# Shaping a minibinder against PtsN

The surface our binder covers on PtsN, a PTS IIA-like nitrogen-regulatory protein from Alkalibacterium, combines a largely helical stretch with neighboring loops and a strand. The binder, a 67-residue miniprotein, lays two helices across it. Every structure and binding outcome here comes from computation rather than measurement.

Target sequence: MDLNQPSIYASVAVEVKGSKKDVLQTVIEEVRDKSGSVFDASEVLKEVLEREALSTTGFGNGFAIPHGKSSDLSDPLVAVVKLADPVEWEAMDDEQVDILIMLIVPKEGGAQSHLKLLSQLSYNLMDEEIQNYLRKAESNEDLVSVVSGIFSGR

Starting binder: MSEGSGESEEERREREIEELLEEAEEAVEKYKELVEKNKGGPQSRNVKFAKFLMKMVFEEILSYLLQ

Folding the sequences together gives this model.
Amino acid sequence: MDLNQPSIYASVAVEVKGSKKDVLQTVIEEVRDKSGSVFDASEVLKEVLEREALSTTGFGNGFAIPHGKSSDLSDPLVAVVKLADPVEWEAMDDEQVDILIMLIVPKEGGAQSHLKLLSQLSYNLMDEEIQNYLRKAESNEDLVSVVSGIFSGR
Amino acid sequence: MSEGSGESEEERREREIEELLEEAEEAVEKYKELVEKNKGGPQSRNVKFAKFLMKMVFEEILSYLLQ
């Protein structure tokens, strides 16, 4: 594992009934479980919702980058999720969202990695080819491969 | 330095600010690259997306600087 890369977890065809909050709760609980419970899901949900309340992370074309902080993490982690059905996100282009790339970072000492990872993610998600790879992905492994490429600088 | 080889709290804070400013400089450079990549095409939509993503990055930078 590269010390400068986050842990990446992926889920395809995630089914959630409800609102943006229900989606975020489900995704956070699933990544908490996949990570071996390395963070408190209630804390992370609160932090992510507080960030979303300031301004949407739905930047367009069906994508959102929800992000927040954890008191329990020492290293950042990323969850890339494709929803089975799109959900309302108040995205800047008024379209619904079906692809989430969630960033969870340490609350203490995580500022530099937070900004670096968010910047790398934001820059690469404007690339239409990268968006297409994410949309074509049919397995968790495909999602992880694309997102790993974003953070490794390939 | 009173207690050994570690950083004082003031030195740690100065280093953290320097690191945040370095990330802000890198964010500006990425924004310039996004604008350049979207030159010559339908500019308003791609520029809106680039502005929105850059705004998001700078909001987090400011959040850390102001805490």

The binder's first helix follows the target from Ala111 to Met126. Its second also reaches the target's Phe59, Met92, Arg51 and His67. Each trial alters the baseline, meaning the best design so far.

## Met1→Ser/Glu23→Met

Does Met1→Ser/Glu23→Met improve binding over the starting design? Yes, binding is predicted to improve, and this becomes the baseline.

Position 1 makes no lasting target contact with either residue. On the first helix, Glu23 lay against the target's Gln112, Leu115 and Lys116; methionine lies against Lys116 and Ser119 as the pose shifts. An uncharged side chain plausibly suits this partly covered spot, though neither substitution is tested alone.

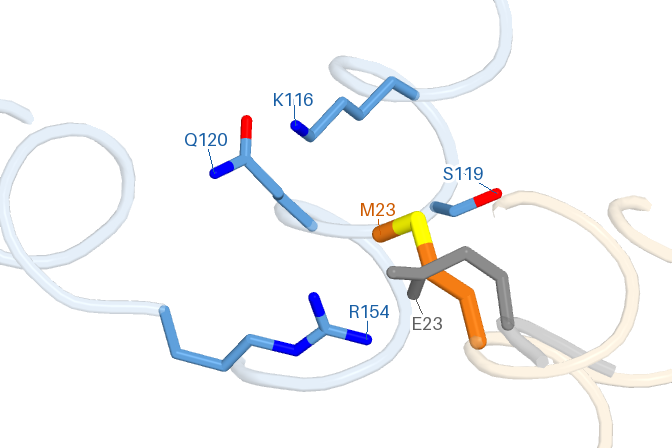
Glu23→Met near the target's Lys116 and Ser119, with the old binder overlaid on the new pose, the old side chain gray, the new orange and target residues blue. In every panel, a dashed line is a polar contact in that particular model; the description keeps to bonds found in a majority of the models.

## Glu26→Arg

If we introduce Glu26→Arg, should the binder improve? No, expect no meaningful change.

Glutamate only grazes the target's Tyr123, whereas arginine rests against it. That added contact on the first helix apparently counts for little, and the baseline stays.

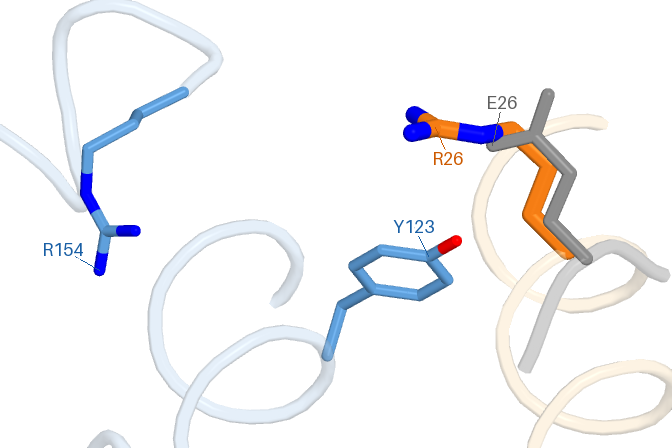
Glu26→Arg beside the target's Tyr123 and Arg154.

## Leu53→Phe

Is Leu53→Phe likely to gain or lose affinity? It is predicted to lose a great deal.

Leucine, on the second helix, nestles among the target's Phe59, Ser122, Leu125 and Met126. Phenylalanine retains only Ser122, and the binder moves. A rigid ring probably cannot fit this mostly hydrophobic pocket.

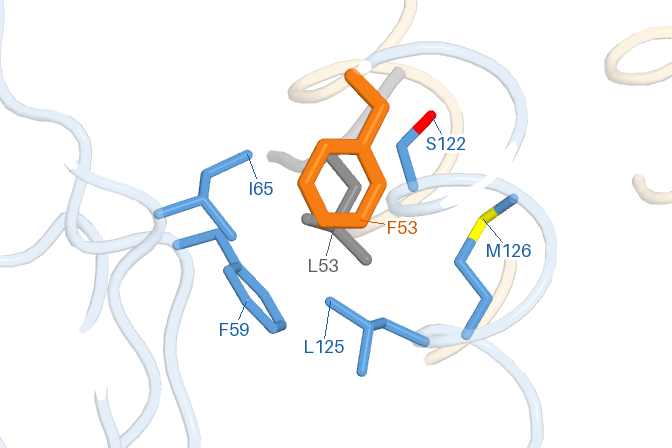
Leu53→Phe with the target's Phe59, Ser122, Leu125 and Met126.

## Leu53→Met/Glu60→Trp

Does Leu53→Met/Glu60→Trp make the binder less effective? Yes, far less effective in the prediction.

The baseline has Leu53 in its pocket, while Glu60 forms a salt bridge with the target's Arg51 and a hydrogen bond with His67. The variant yields no reliable bound structure, so we cannot read its contacts. Tryptophan's bulk is a plausible culprit, but this pair cannot settle that.

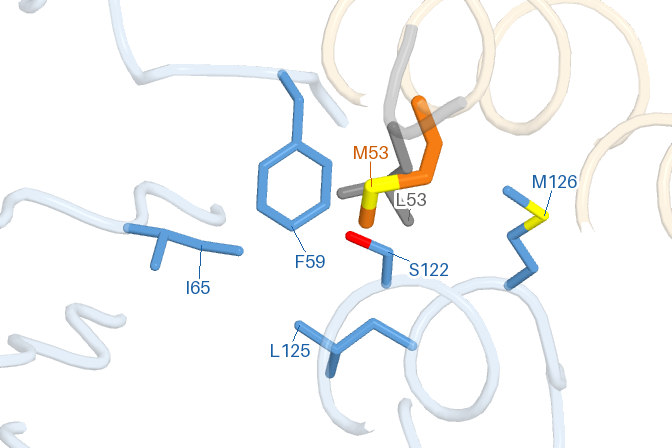
Leu53→Met with the target's Phe59, Ser122, Leu125 and Met126.

## Arg45→Lys/Tyr64→Phe

Would Arg45→Lys/Tyr64→Phe bind less well than the baseline? No, it is predicted to bind about as well, and we keep neither substitution.

Lysine gives up arginine's hydrogen bond to the target's Asn61. At the far end of the second helix, phenylalanine covers the target's Ala111 and Leu115 just as tyrosine does. Both the bond and the hydroxyl seem dispensable.

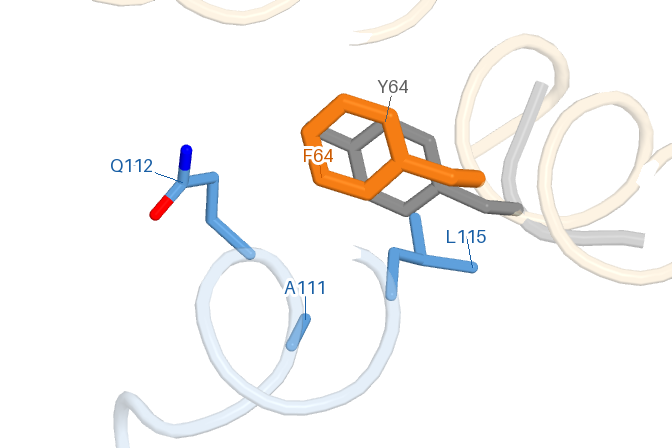
Tyr64→Phe beside the target's Ala111 and Leu115.

## Ala27→Leu

Does Ala27→Leu improve on the baseline? Yes, predicted binding improves, and we carry leucine forward.

Alanine hardly reaches the target's Tyr123 and Met126. Leucine extends from the first helix to meet both, along with Ser122, while the binder's Val57 gains contact with the target's Leu118. This lone substitution earns the credit, probably by filling a gap with hydrophobic surface.

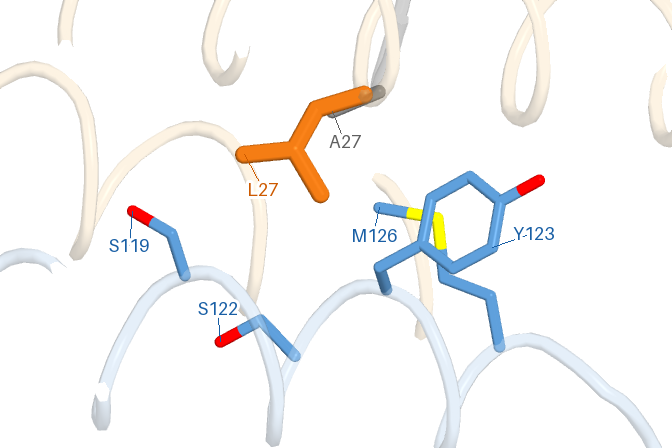
Ala27→Leu facing the target's Ser122, Tyr123 and Met126.

## Leu27→Pro/Lys30→Met/Phe52→Leu

Should we expect an improvement from Leu27→Pro/Lys30→Met/Phe52→Leu? No, expect a steep decline.

Proline trades leucine's contacts for the target's Ser119, and the pose shifts. Met30 keeps the target's Tyr123 but loses Met126 and Asp127, while Leu52 still meets Phe59 and Met92. Proline lacks the backbone hydrogen a helix needs, making it the leading suspect, though the others may contribute.

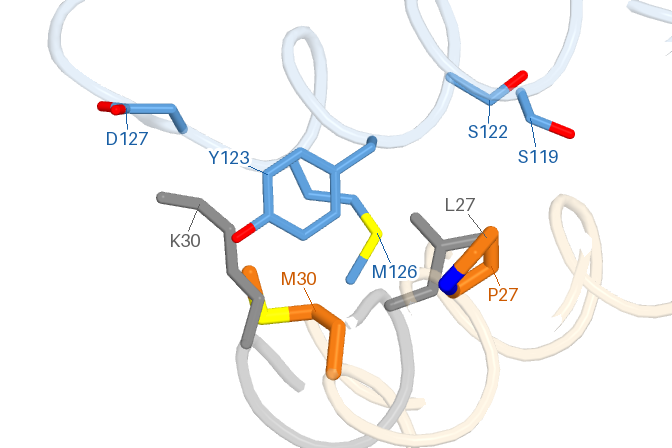
Leu27→Pro and Lys30→Met near the target's Ser119, Tyr123, Met126 and Asp127.

## Leu27→Ser/Leu34→Ile/Tyr64→Met

Will Leu27→Ser/Leu34→Ile/Tyr64→Met gain affinity or lose it? It is predicted to lose affinity.

Ile34 preserves contact with the target's Met126, as Met64 does with Ala111 and Leu115. Serine, however, abandons Ser122 and Tyr123 and only brushes Met126. Reopening the gap at position 27 is the simplest inference.

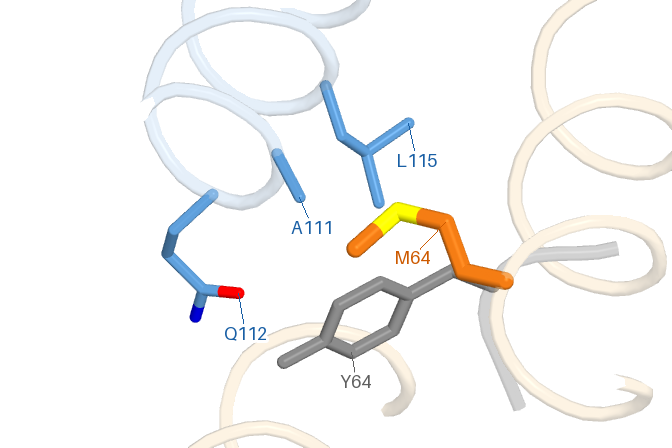
Tyr64→Met beside the target's Ala111 and Leu115.

## Asn46→His/Ala50→Leu/Glu60→Asp

Does Asn46→His/Ala50→Leu/Glu60→Asp leave the binder less effective? Yes, the predicted loss is large.

Histidine forfeits asparagine's hydrogen bond to the target's Glu128. Leu50 touches Met126, as alanine did. Asp60 keeps the bonds to Arg51 and His67 but exchanges Leu118 for His114. Crowding at position 50 or the shorter reach at 60 might disturb the second helix, but the contacts single out no cause.

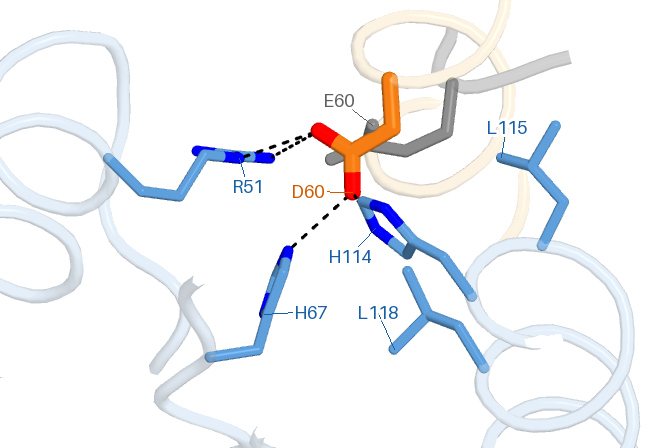
Glu60→Asp among the target's Arg51, His67, His114 and Leu118.

## Glu16→Leu/Met54→Tyr

Would Glu16→Leu/Met54→Tyr bind less well? No, about as well by prediction, so the baseline stands.

Either residue at position 16 leans on the target's Gln112, and either at 54 scarcely meets Met126. These positions seem too peripheral for their chemistry to matter much.

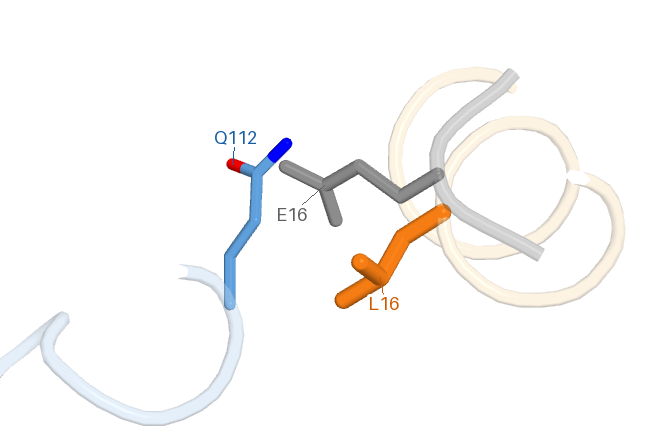
Glu16→Leu beside the target's Gln112.

## Asn46→Asp/Met56→Phe

Does binding improve with Asn46→Asp/Met56→Phe? No, it is predicted to decline.

Aspartate replaces the hydrogen bond to the target's Glu128 with a nearby like charge. Methionine touched the target's Phe59 and Leu118; phenylalanine adds Thr57, Ile65, His67 and Met92. Repulsion or crowding could be responsible. Notice that touching more residues need not mean fitting better.

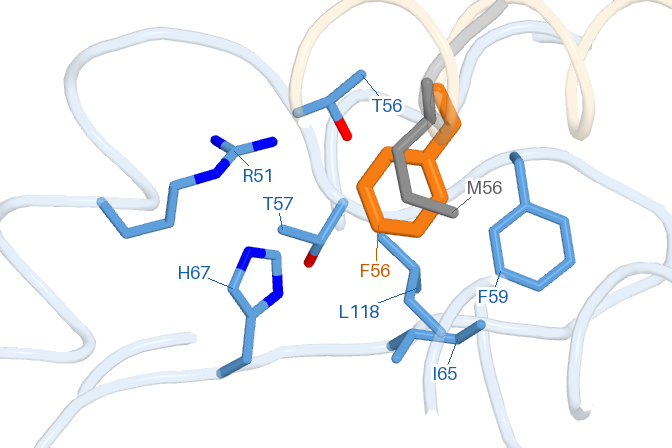
Met56→Phe among the target's Thr57, Phe59, Ile65, His67 and Leu118.

## Met23→Asn/Asn46→Asp/Met54→Leu

If we introduce Met23→Asn/Asn46→Asp/Met54→Leu, should the binder improve? No, expect little change, leaving the baseline in place.

Asparagine loosens methionine's contact with the target's Lys116 and Ser119, and position 54 stays marginal. Perhaps removing glutamate at 23 mattered more than adding methionine. Asp46 again sits near the target's Glu128, now without an overall penalty, which turns suspicion toward Phe56 in the previous trial.

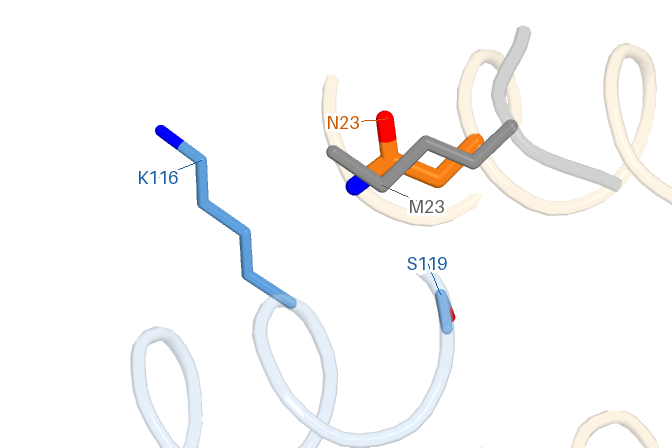
Met23→Asn beside the target's Lys116 and Ser119.

## Leu53→Met/Glu60→Leu

Is Leu53→Met/Glu60→Leu likely to gain or lose affinity? Probably neither; predicted affinity holds, and the baseline stays.

Methionine occupies leucine's pocket, exchanging the target's Met126 for Ile65. Leu60 surrenders the bonds to Arg51 and His67 and rests on Leu115. Those bonds therefore seem replaceable, and tryptophan looks the likelier cause of the earlier loss with Met53.

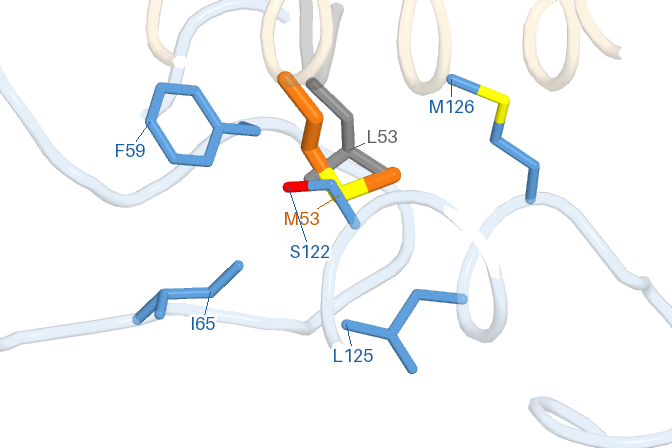
Leu53→Met with the target's Phe59, Ile65, Ser122 and Leu125.

## Leu53→Lys

Does Leu53→Lys make the binder less effective? No, it is predicted to be about equally effective, and leucine stays.

Lysine keeps contact with the target's Phe59, Ser122, Leu125 and Met126. Its flexible carbon chain can presumably stand in for leucine while its charged tip points away.

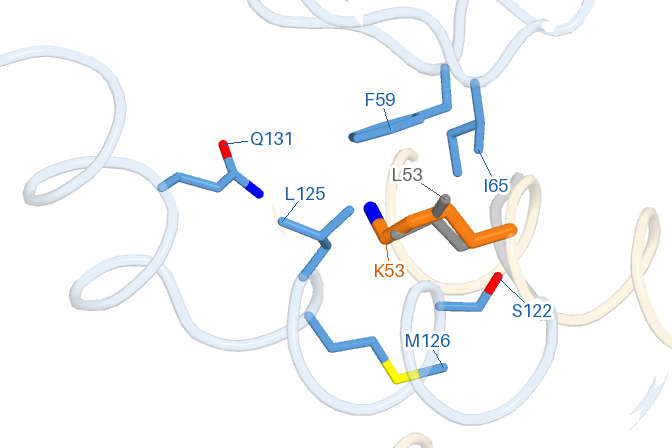
Leu53→Lys with the target's Phe59, Ser122, Leu125 and Met126.

## Leu20→His/Leu53→His

Would Leu20→His/Leu53→His bind less well than the baseline? Yes, far less well according to the prediction.

His20 still meets the target's Leu115. His53 retains leucine's neighbors and adds a hydrogen bond to Ser122, while the binder's Glu60 loses its bond to the target's His67. Burying polar rings may be costly, and a ring at 53 echoes the phenylalanine result, but we cannot divide the blame.

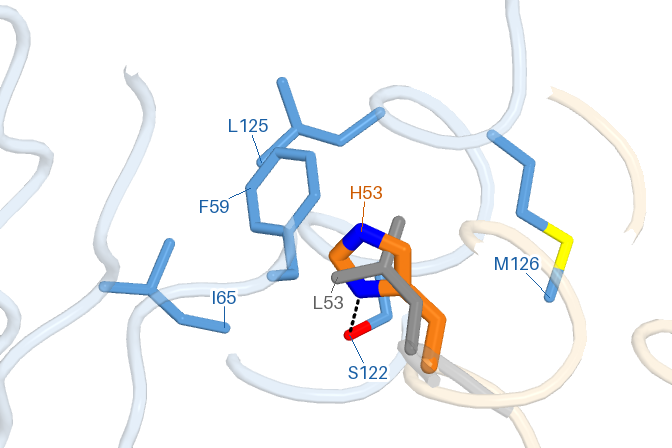
Leu53→His with the target's Phe59, Ser122, Leu125 and Met126.

## Glu26→Arg/Ser63→Leu/Tyr64→Phe

Does Glu26→Arg/Ser63→Leu/Tyr64→Phe improve binding? Yes, an improvement is predicted, and all three join the baseline.

Position 26 still rests on the target's Tyr123, position 64 still covers Ala111 and Leu115, and position 63 makes no lasting target contact. Elsewhere, the binder's Phe49 shifts toward the target's Met92 and Asp93. These contacts do not explain the gain. Arg26 and Phe64 each appeared in neutral trials, so leucine's preference for helices may help, or the combination may matter.

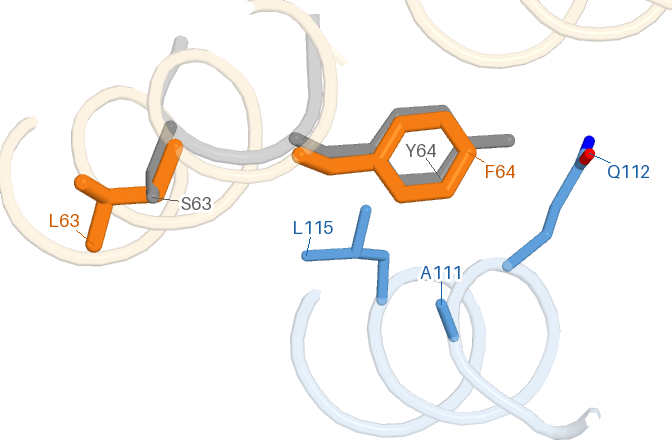
Ser63→Leu and Tyr64→Phe near the target's Ala111 and Leu115.

## Asn46→Glu/Val47→Ala/Glu59→Phe

Should we expect Asn46→Glu/Val47→Ala/Glu59→Phe to improve the binder? No, expect essentially no change; none is kept.

Glu46 swaps the hydrogen bond to the target's Glu128 for a like charge, again apparently tolerated. Position 47 stays clear of the target. The binder's Glu59 only skimmed the target's Ser55, and its replacement touches Leu54 without evident benefit.

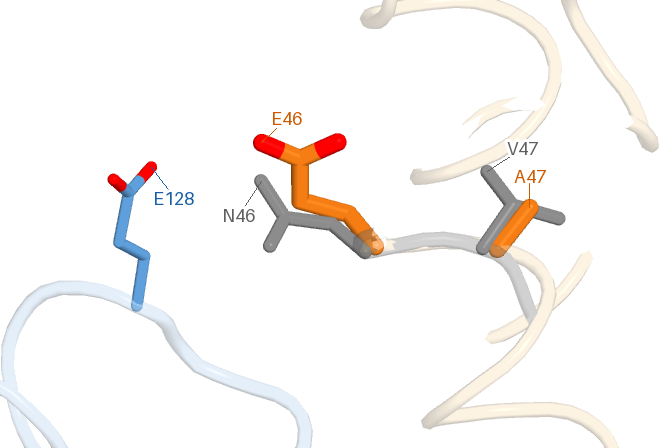
Asn46→Glu and Val47→Ala near the target's Glu128.

## What PtsN asks of a binder

The best design carries Met1→Ser/Glu23→Met/Glu26→Arg/Ala27→Leu/Ser63→Leu/Tyr64→Phe. It is predicted to bind far better than the start, with a confidently modelled interface.

Final binder: SSEGSGESEEERREREIEELLEMAERLVEKYKELVEKNKGGPQSRNVKFAKFLMKMVFEEILLFLLQ

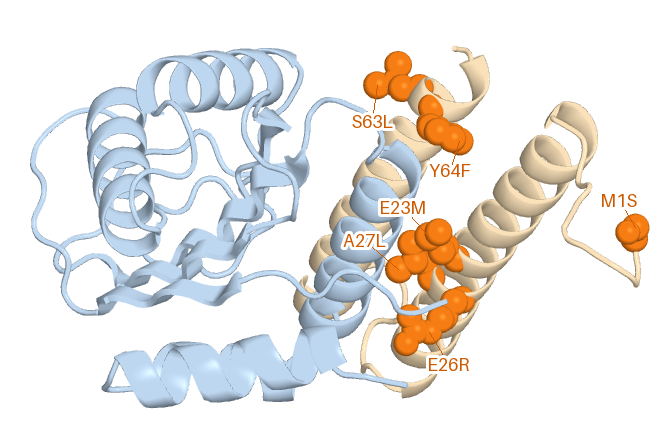
The final complex, with the target pale blue, the binder pale orange and side chains that differ from the start as orange spheres.

On the binder's first helix, the predictions favor leucine at 27 against the target's Tyr123 and Met126, and an uncharged residue at 23. Leu20 covers the target's Leu115, and Lys30 pairs with Asp127.

On the second helix, they favor a ring-free side chain at 53, with leucine, methionine and lysine all tolerated. The binder's Phe49 and Phe52 cover the target's Phe59 and Met92, flexible Met56 meets Leu118, and Ile61 and Phe64 cover Leu115. Glu60 pairs with the target's Arg51 and His67, although leucine can serve alongside Met53. Positions 16, 46 and 54 appear permissive.

The clearest thing to avoid is phenylalanine at 53. With less certainty, since they come with other substitutions, the predictions also discourage proline or serine at 27, histidine at 20 or 53, phenylalanine at 56 and tryptophan at 60.